# Mutating a minibinder against a bacterial transcriptional regulator

The target was a bacterial transcriptional regulator family protein from Hyphomicrobiales.

Target sequence, possibly a single domain: MVGILAEAGILEVNGDDNRVSFGKLMYIYGSSYLRENSTLERGKNAVDRLAEQTGETCELCVRHNNRQLIVHTALGSRPLRISSEAGSEIPLPWTASGRVLLSSWSEREIKELFEANDYILPNQRAIDPDSFVTECHSAKSMSTFTTVGLINSFSQCIAAPVTDASGNIEATICFVLPLDIPSSRKSELEDELIATAHKISI

Starting minibinder, 80 residues: SNVFKQKAEADNGIVLYNLIFFKDPDDDDDDDDDLSLIKYTVIIIENKKTGKLKVYAYNSKNDQIELSEDELEEALSAIQ

All structures and binding changes here were computed predictions, not measurements.

## The first two strands and the loop around position 38

The starting design served as the first template, the best design so far against which a mutant was compared. The first mutant combined E9L and L35F. Binder E9, in the first strand, made a backbone-to-backbone hydrogen bond with target R81, while binder L35, in a loop, only grazed target N117 and I120.

The predictions made this pair a loser for binding, and it was dropped. L9 kept the backbone bond and added packing against target R81, F35 remained as peripheral as the leucine, and binder N62 gained contact with target N123. These contacts did not explain the decline, and neither mutation could be blamed individually.

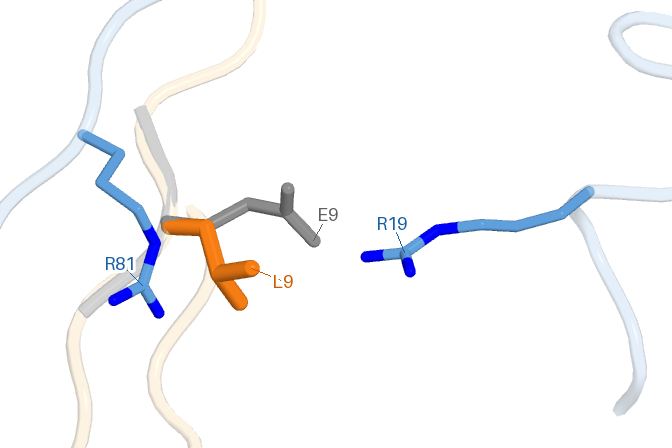
E9L near target R19 and R81, with the old binder laid onto the new pose, the old side chain in gray, the new one in orange and target residues in blue. Each close-up shows one of several predicted models, with close polar atoms joined by dashes; a bond that most other predictions lack is treated as absent in the text.

The next mutation, I38F, enlarged a binder loop residue that rested against target W94 and P122. Taken alone, it was predicted to leave binding about as tight as the template's, and it was not kept. F38 lay against target L121 and P122 but gave up W94, while binder I20 reached target P122 and binder L37 reached target D118. The ring seemed to exchange one set of contacts for another of similar worth.

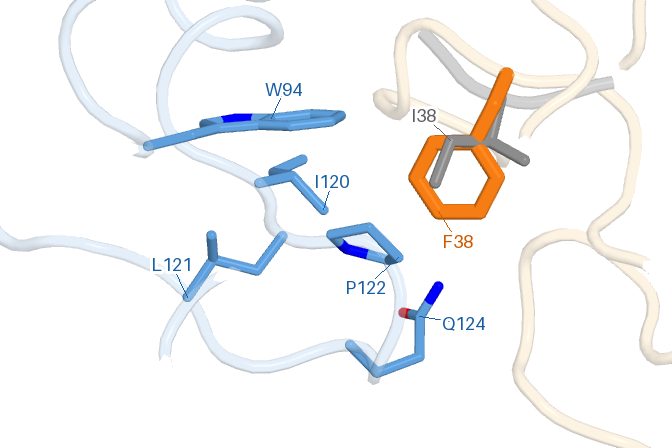
I38F with target W94, I120, L121, P122 and Q124.

N18F and I38V were then made together. Binder N18, in the second strand, had only faint contact with target I151 and N152, and binder I38 still leaned on target W94 and P122. The computed effect on binding was favorable, and this mutant became the template.

F18 packed against target N152 and F154. The smaller V38 retained target P122 but lost W94, while binder I20 and N62 gained contacts with target P122 and N123, respectively. Replacing a small polar amide with an aromatic ring plausibly buried more surface beside target F154, although the credit could not be divided between the two mutations.

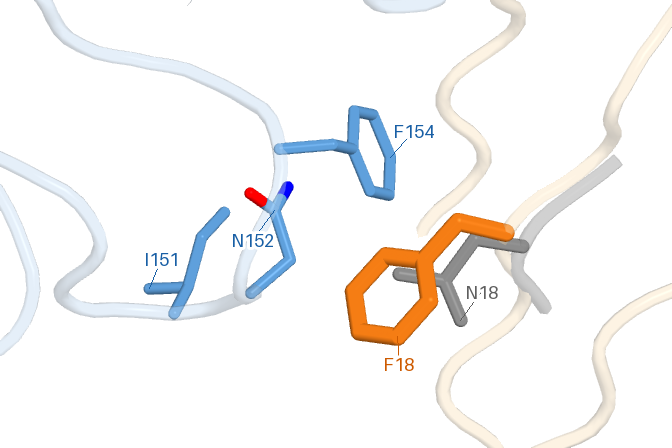
N18F with target I151, N152 and F154.

K5N altered a first-strand residue that engaged target E85 through a backbone hydrogen bond, packing and a salt bridge. The mutation appeared inconsequential for predicted binding, so the lysine stayed. N5 preserved only the backbone bond. Pairing between main chains is open to most residue types, and here it probably mattered more than the salt bridge, whose attraction can be largely offset by the cost of shedding water.

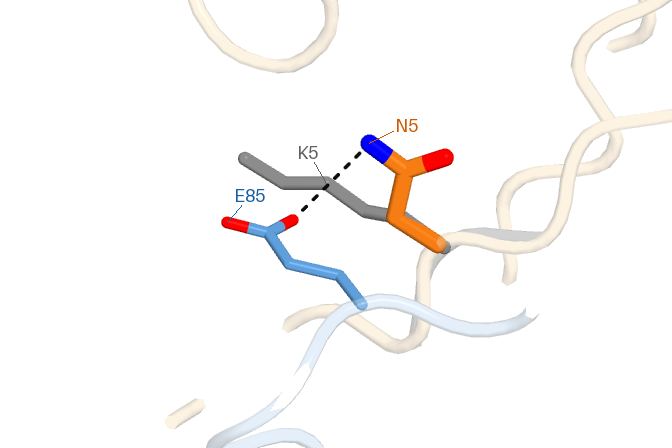
K5N beside target E85.

L35K put a charge in the binder loop, where L35 now lay against target I120. Bearing this substitution, the binder was expected to bind with about the same strength, and the template was retained. K35 gave up the packing and made a backbone hydrogen bond with target N117. Either the new bond compensated or the hydrophobic contact had been worth little.

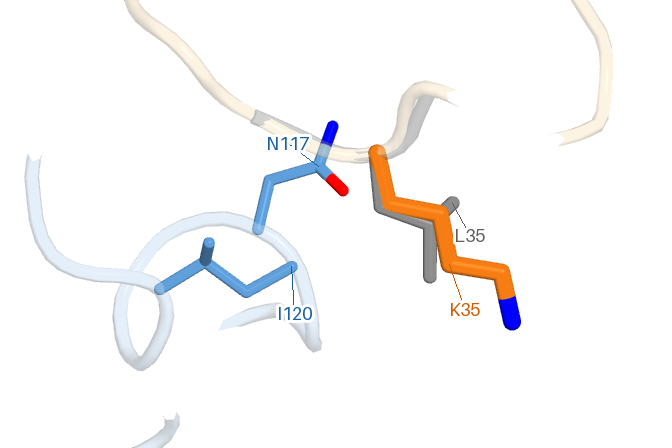
L35K with target N117 and I120.

## The target's aromatic patches at F154 and W94

L16F and F22N changed two residues of the binder's second strand. L16 had packed against target F154, and F22 against target P91 and W94. Of note, the pair greatly weakened predicted affinity, and it was rejected.

The mutant could not be placed reliably on the target, so there were no new contacts to interpret. A phenylalanine ring suits the nonpolar faces of proline and tryptophan, which a short, polar asparagine would cover poorly. That was a plausible cause, but this mutant alone could not separate it from the effect of L16F.

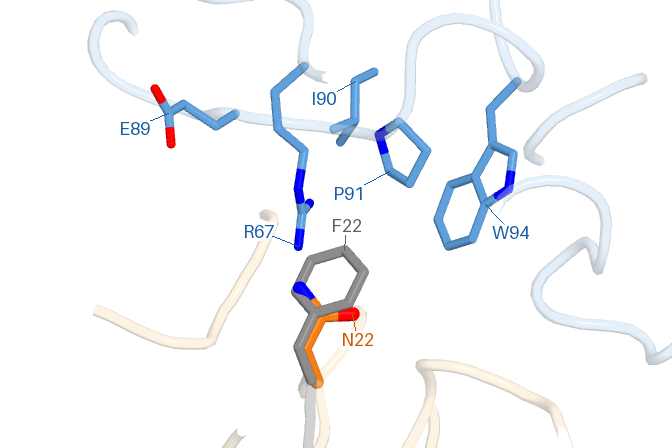
F22N with target R67, E89, I90, P91 and W94.

Q6L replaced a first-strand glutamine that touched target I82 and hydrogen-bonded to target S84 and N152. On the predictions it could be called neutral for binding, and it was not adopted. L6 lost the hydrogen bonds, kept target I82 and reached target F154. The site offered both polar and nonpolar partners, so extra hydrophobic packing may have made up for the missing bonds.

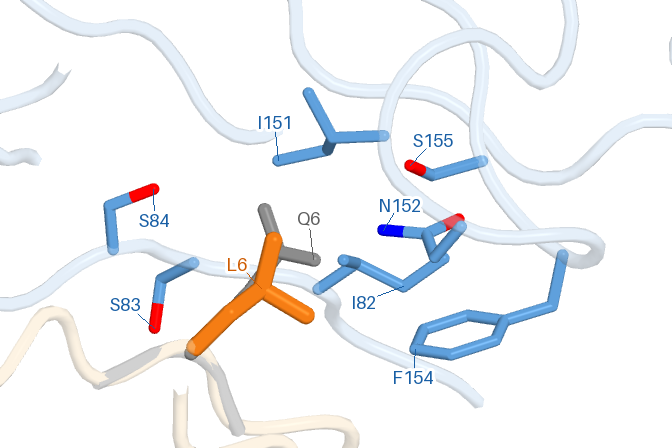
Q6L among target residues including I82, S84, N152 and F154.

L16F was next made by itself, again replacing the leucine that met target F154. Taken alone, this mutant was predicted to bind less tightly than the template, which kept its leucine. F16 still touched target F154, but binder I20 lost contact with target P122. The bulkier ring may have shifted the way the second strand sat without finding a new partner. The decline was smaller than that of the double mutant, which suggested that F22N had added damage of its own.

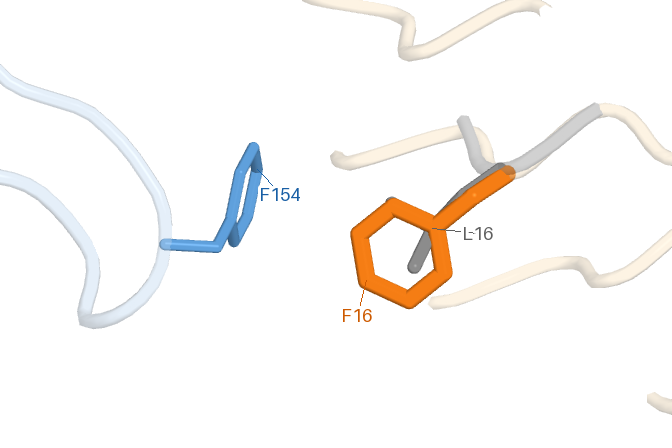
L16F beside target F154.

## The binder loop facing target N117 to Q124

N2P and S36N were introduced together, both in binder loops. N2 had no consistent target partner, and S36 merely brushed target I120, L121 and Q124. The modelled effect on binding was strongly unfavorable, and neither mutation was carried forward.

P2 likewise made no lasting contact. N36 packed against target I120 and hydrogen-bonded to the backbone of target L121, but binder F22 lost its contact with target P91. The new loop contacts may have pulled the binder out of a better position, or the proline may have constrained the backbone leading into the first strand. In either case, a local gain in contacts was a poor guide to the whole interface.

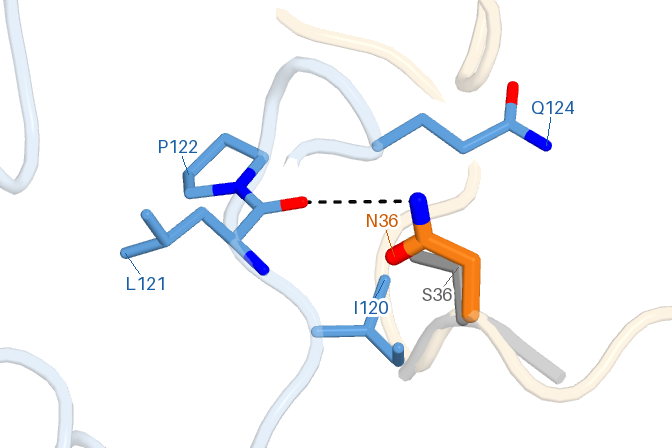
S36N with target I120, L121, P122 and Q124.

L37V shortened a binder loop residue that lay against N117, in a target helix. It appeared to be of little consequence for computed binding, and the template stood. V37 contacted target W94 as well as N117, and the neighboring binder V38 also reached W94. A compact aliphatic side chain apparently fitted as well as leucine, though the added packing brought no clear benefit.

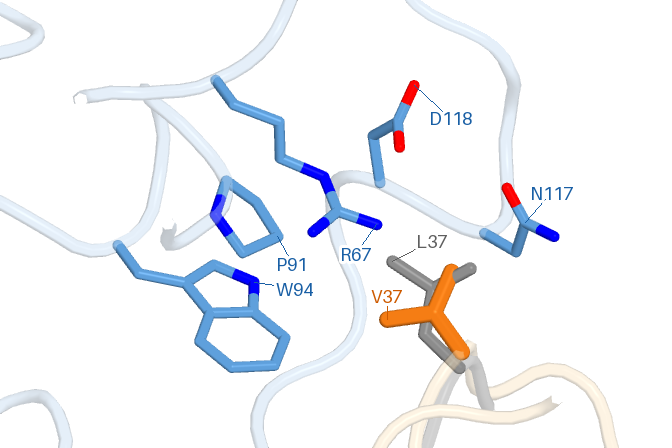
L37V with target R67, P91, W94, N117 and D118.

The next mutant paired L16R with L37F, replacing the leucines that touched target F154 and N117, respectively. Bearing both substitutions, the binder was predicted to bind far less strongly, and the mutant was discarded.

R16 still met target F154, and F37 spread across target P91, N117 and D118, so lost contacts did not account for the result. Arginine may have paid a price for holding its charge against a nonpolar patch. Its length was also suspect, since L16F had suggested that position 16 took larger residues poorly. Crowding by F37 could not be excluded.

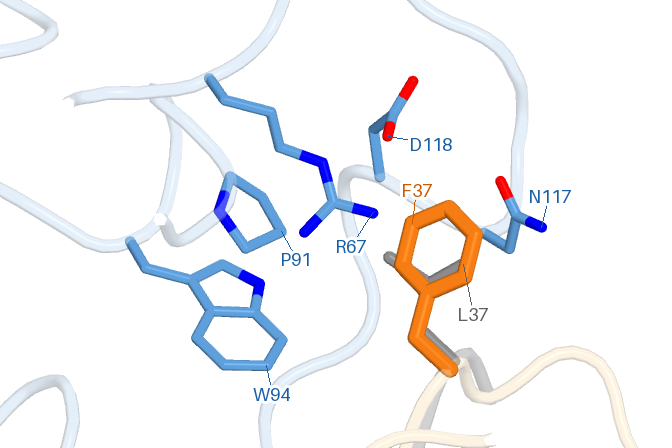
L37F with target R67, P91, W94, N117 and D118.

## The binder's loops and the strands beyond the contact surface

Y40R changed a residue in the binder's third strand that had no persistent contact with the target. Notably, it improved predicted affinity, and the mutant became the template, now carrying N18F, I38V and Y40R.

R40 had no persistent target contact either, so direct contacts did not explain the gain. The binder was rich in acidic residues, including a long run of aspartates shortly before this strand. A positive charge might have steadied that region or altered longer-range electrostatics, but this remained conjecture.

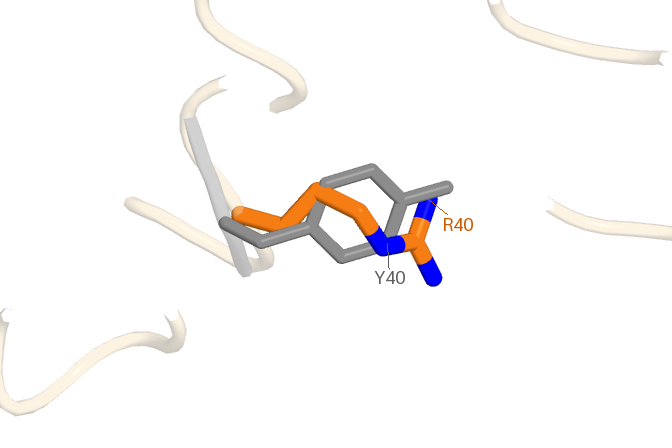
Y40R, with no target residue close enough to be drawn.

L35K was then repeated on the new template, in which L35 still rested on target I120. The prediction was best called neutral for binding, and the leucine remained. This time K35 only skimmed target N117 and I120, without the earlier hydrogen bond. The same outcome with and without that bond suggested that position 35 contributed little.

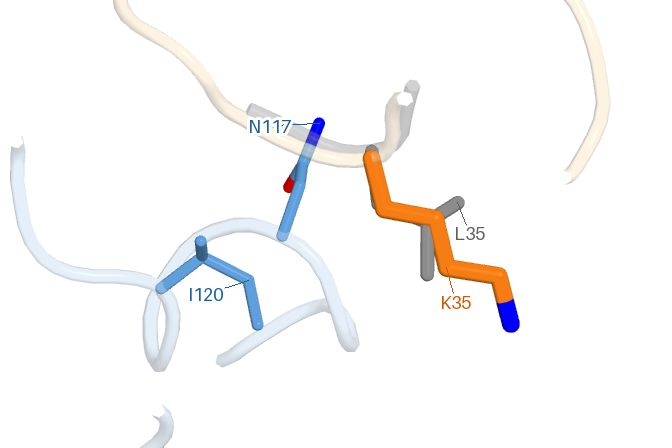
L35K beside target N117 and I120.

D11G and V38I were combined next. Binder D11, in the loop after the first strand, packed against target P79, shared a backbone hydrogen bond with it and formed a salt bridge with target R81. Binder V38 touched target P122. Taken together, the mutations were predicted to make binding much weaker than the template's, and both were rejected.

G11 kept only a glancing contact with target P79, although binder E9 now packed against target R81 and took over the salt bridge. I38 touched both target W94 and P122, while binder I20 lost P122. Flexible glycine plausibly loosened the end of the paired strand. However, isoleucine at position 38 had also coincided with the absence of the I20 contact in the starting design, so either mutation could have contributed.

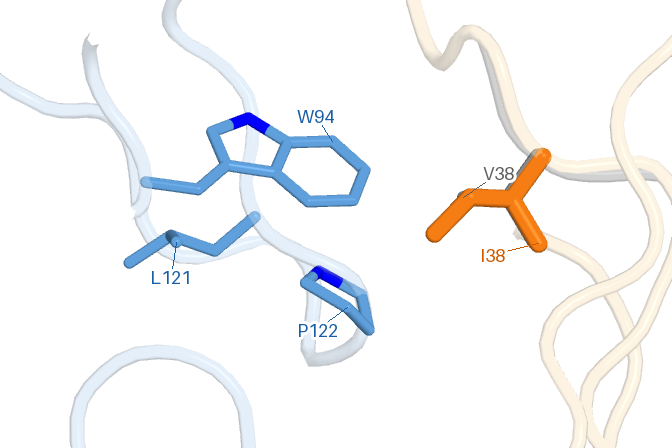
V38I with target W94, L121 and P122.

K54E reversed a charge in the binder's fourth strand, at a position with no regular target partner. It appeared inconsequential for modelled binding and was not kept. E54 found no partner either, which probably explained the indifference. The result also argued against net charge alone as the reason for the effect of Y40R.

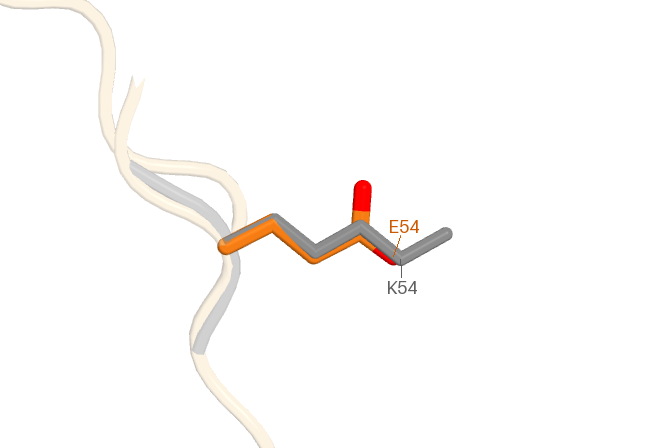
K54E, with the old binder laid onto the new pose and no target residue close enough to be drawn.

## The interface as a whole

The best design carried N18F, I38V and Y40R. It was predicted to bind far better than the starting design, and its interface was modelled with confidence.

Final sequence: SNVFKQKAEADNGIVLYFLIFFKDPDDDDDDDDDLSLVKRTVIIIENKKTGKLKVYAYNSKNDQIELSEDELEEALSAIQ

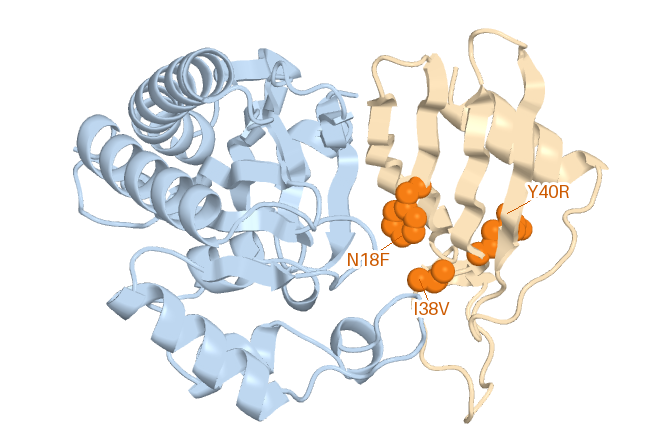
The whole final complex, with the target in pale blue, the binder in pale orange and the side chains that differ from the start as orange spheres.

The predictions favored a binder whose first strand and following loop paired with the target's main chain, with binder K5, K7, E9 and D11 bonded to target E85, S83, R81 and P79, respectively. Along this stretch, position 5 accepted lysine or asparagine, and position 6 glutamine or leucine. Aspartate remained the safer choice at position 11. Binder F4, which was never varied, lay against target S84, S88, I90 and I151.

On the binder's second strand, the predictions favored hydrophobic side chains of matched size: leucine at 16 against target F154, phenylalanine at 18 against target I151, N152 and F154, and phenylalanine at 22 against target I90, P91 and W94. The unvaried binder I20 met target P122. In the binder loop, leucine or valine served at 37, valine at 38 was part of a favored pair, and position 35 tolerated lysine. Arginine was preferred to tyrosine at 40, despite making no steady contact.

The predictions disfavored phenylalanine at binder position 16 and, by inference, a small polar residue at 22. They also argued against E9L with L35F, and strongly against N2P with S36N, L16R with L37F, and D11G with V38I, although those warnings applied only to the pairs as tested.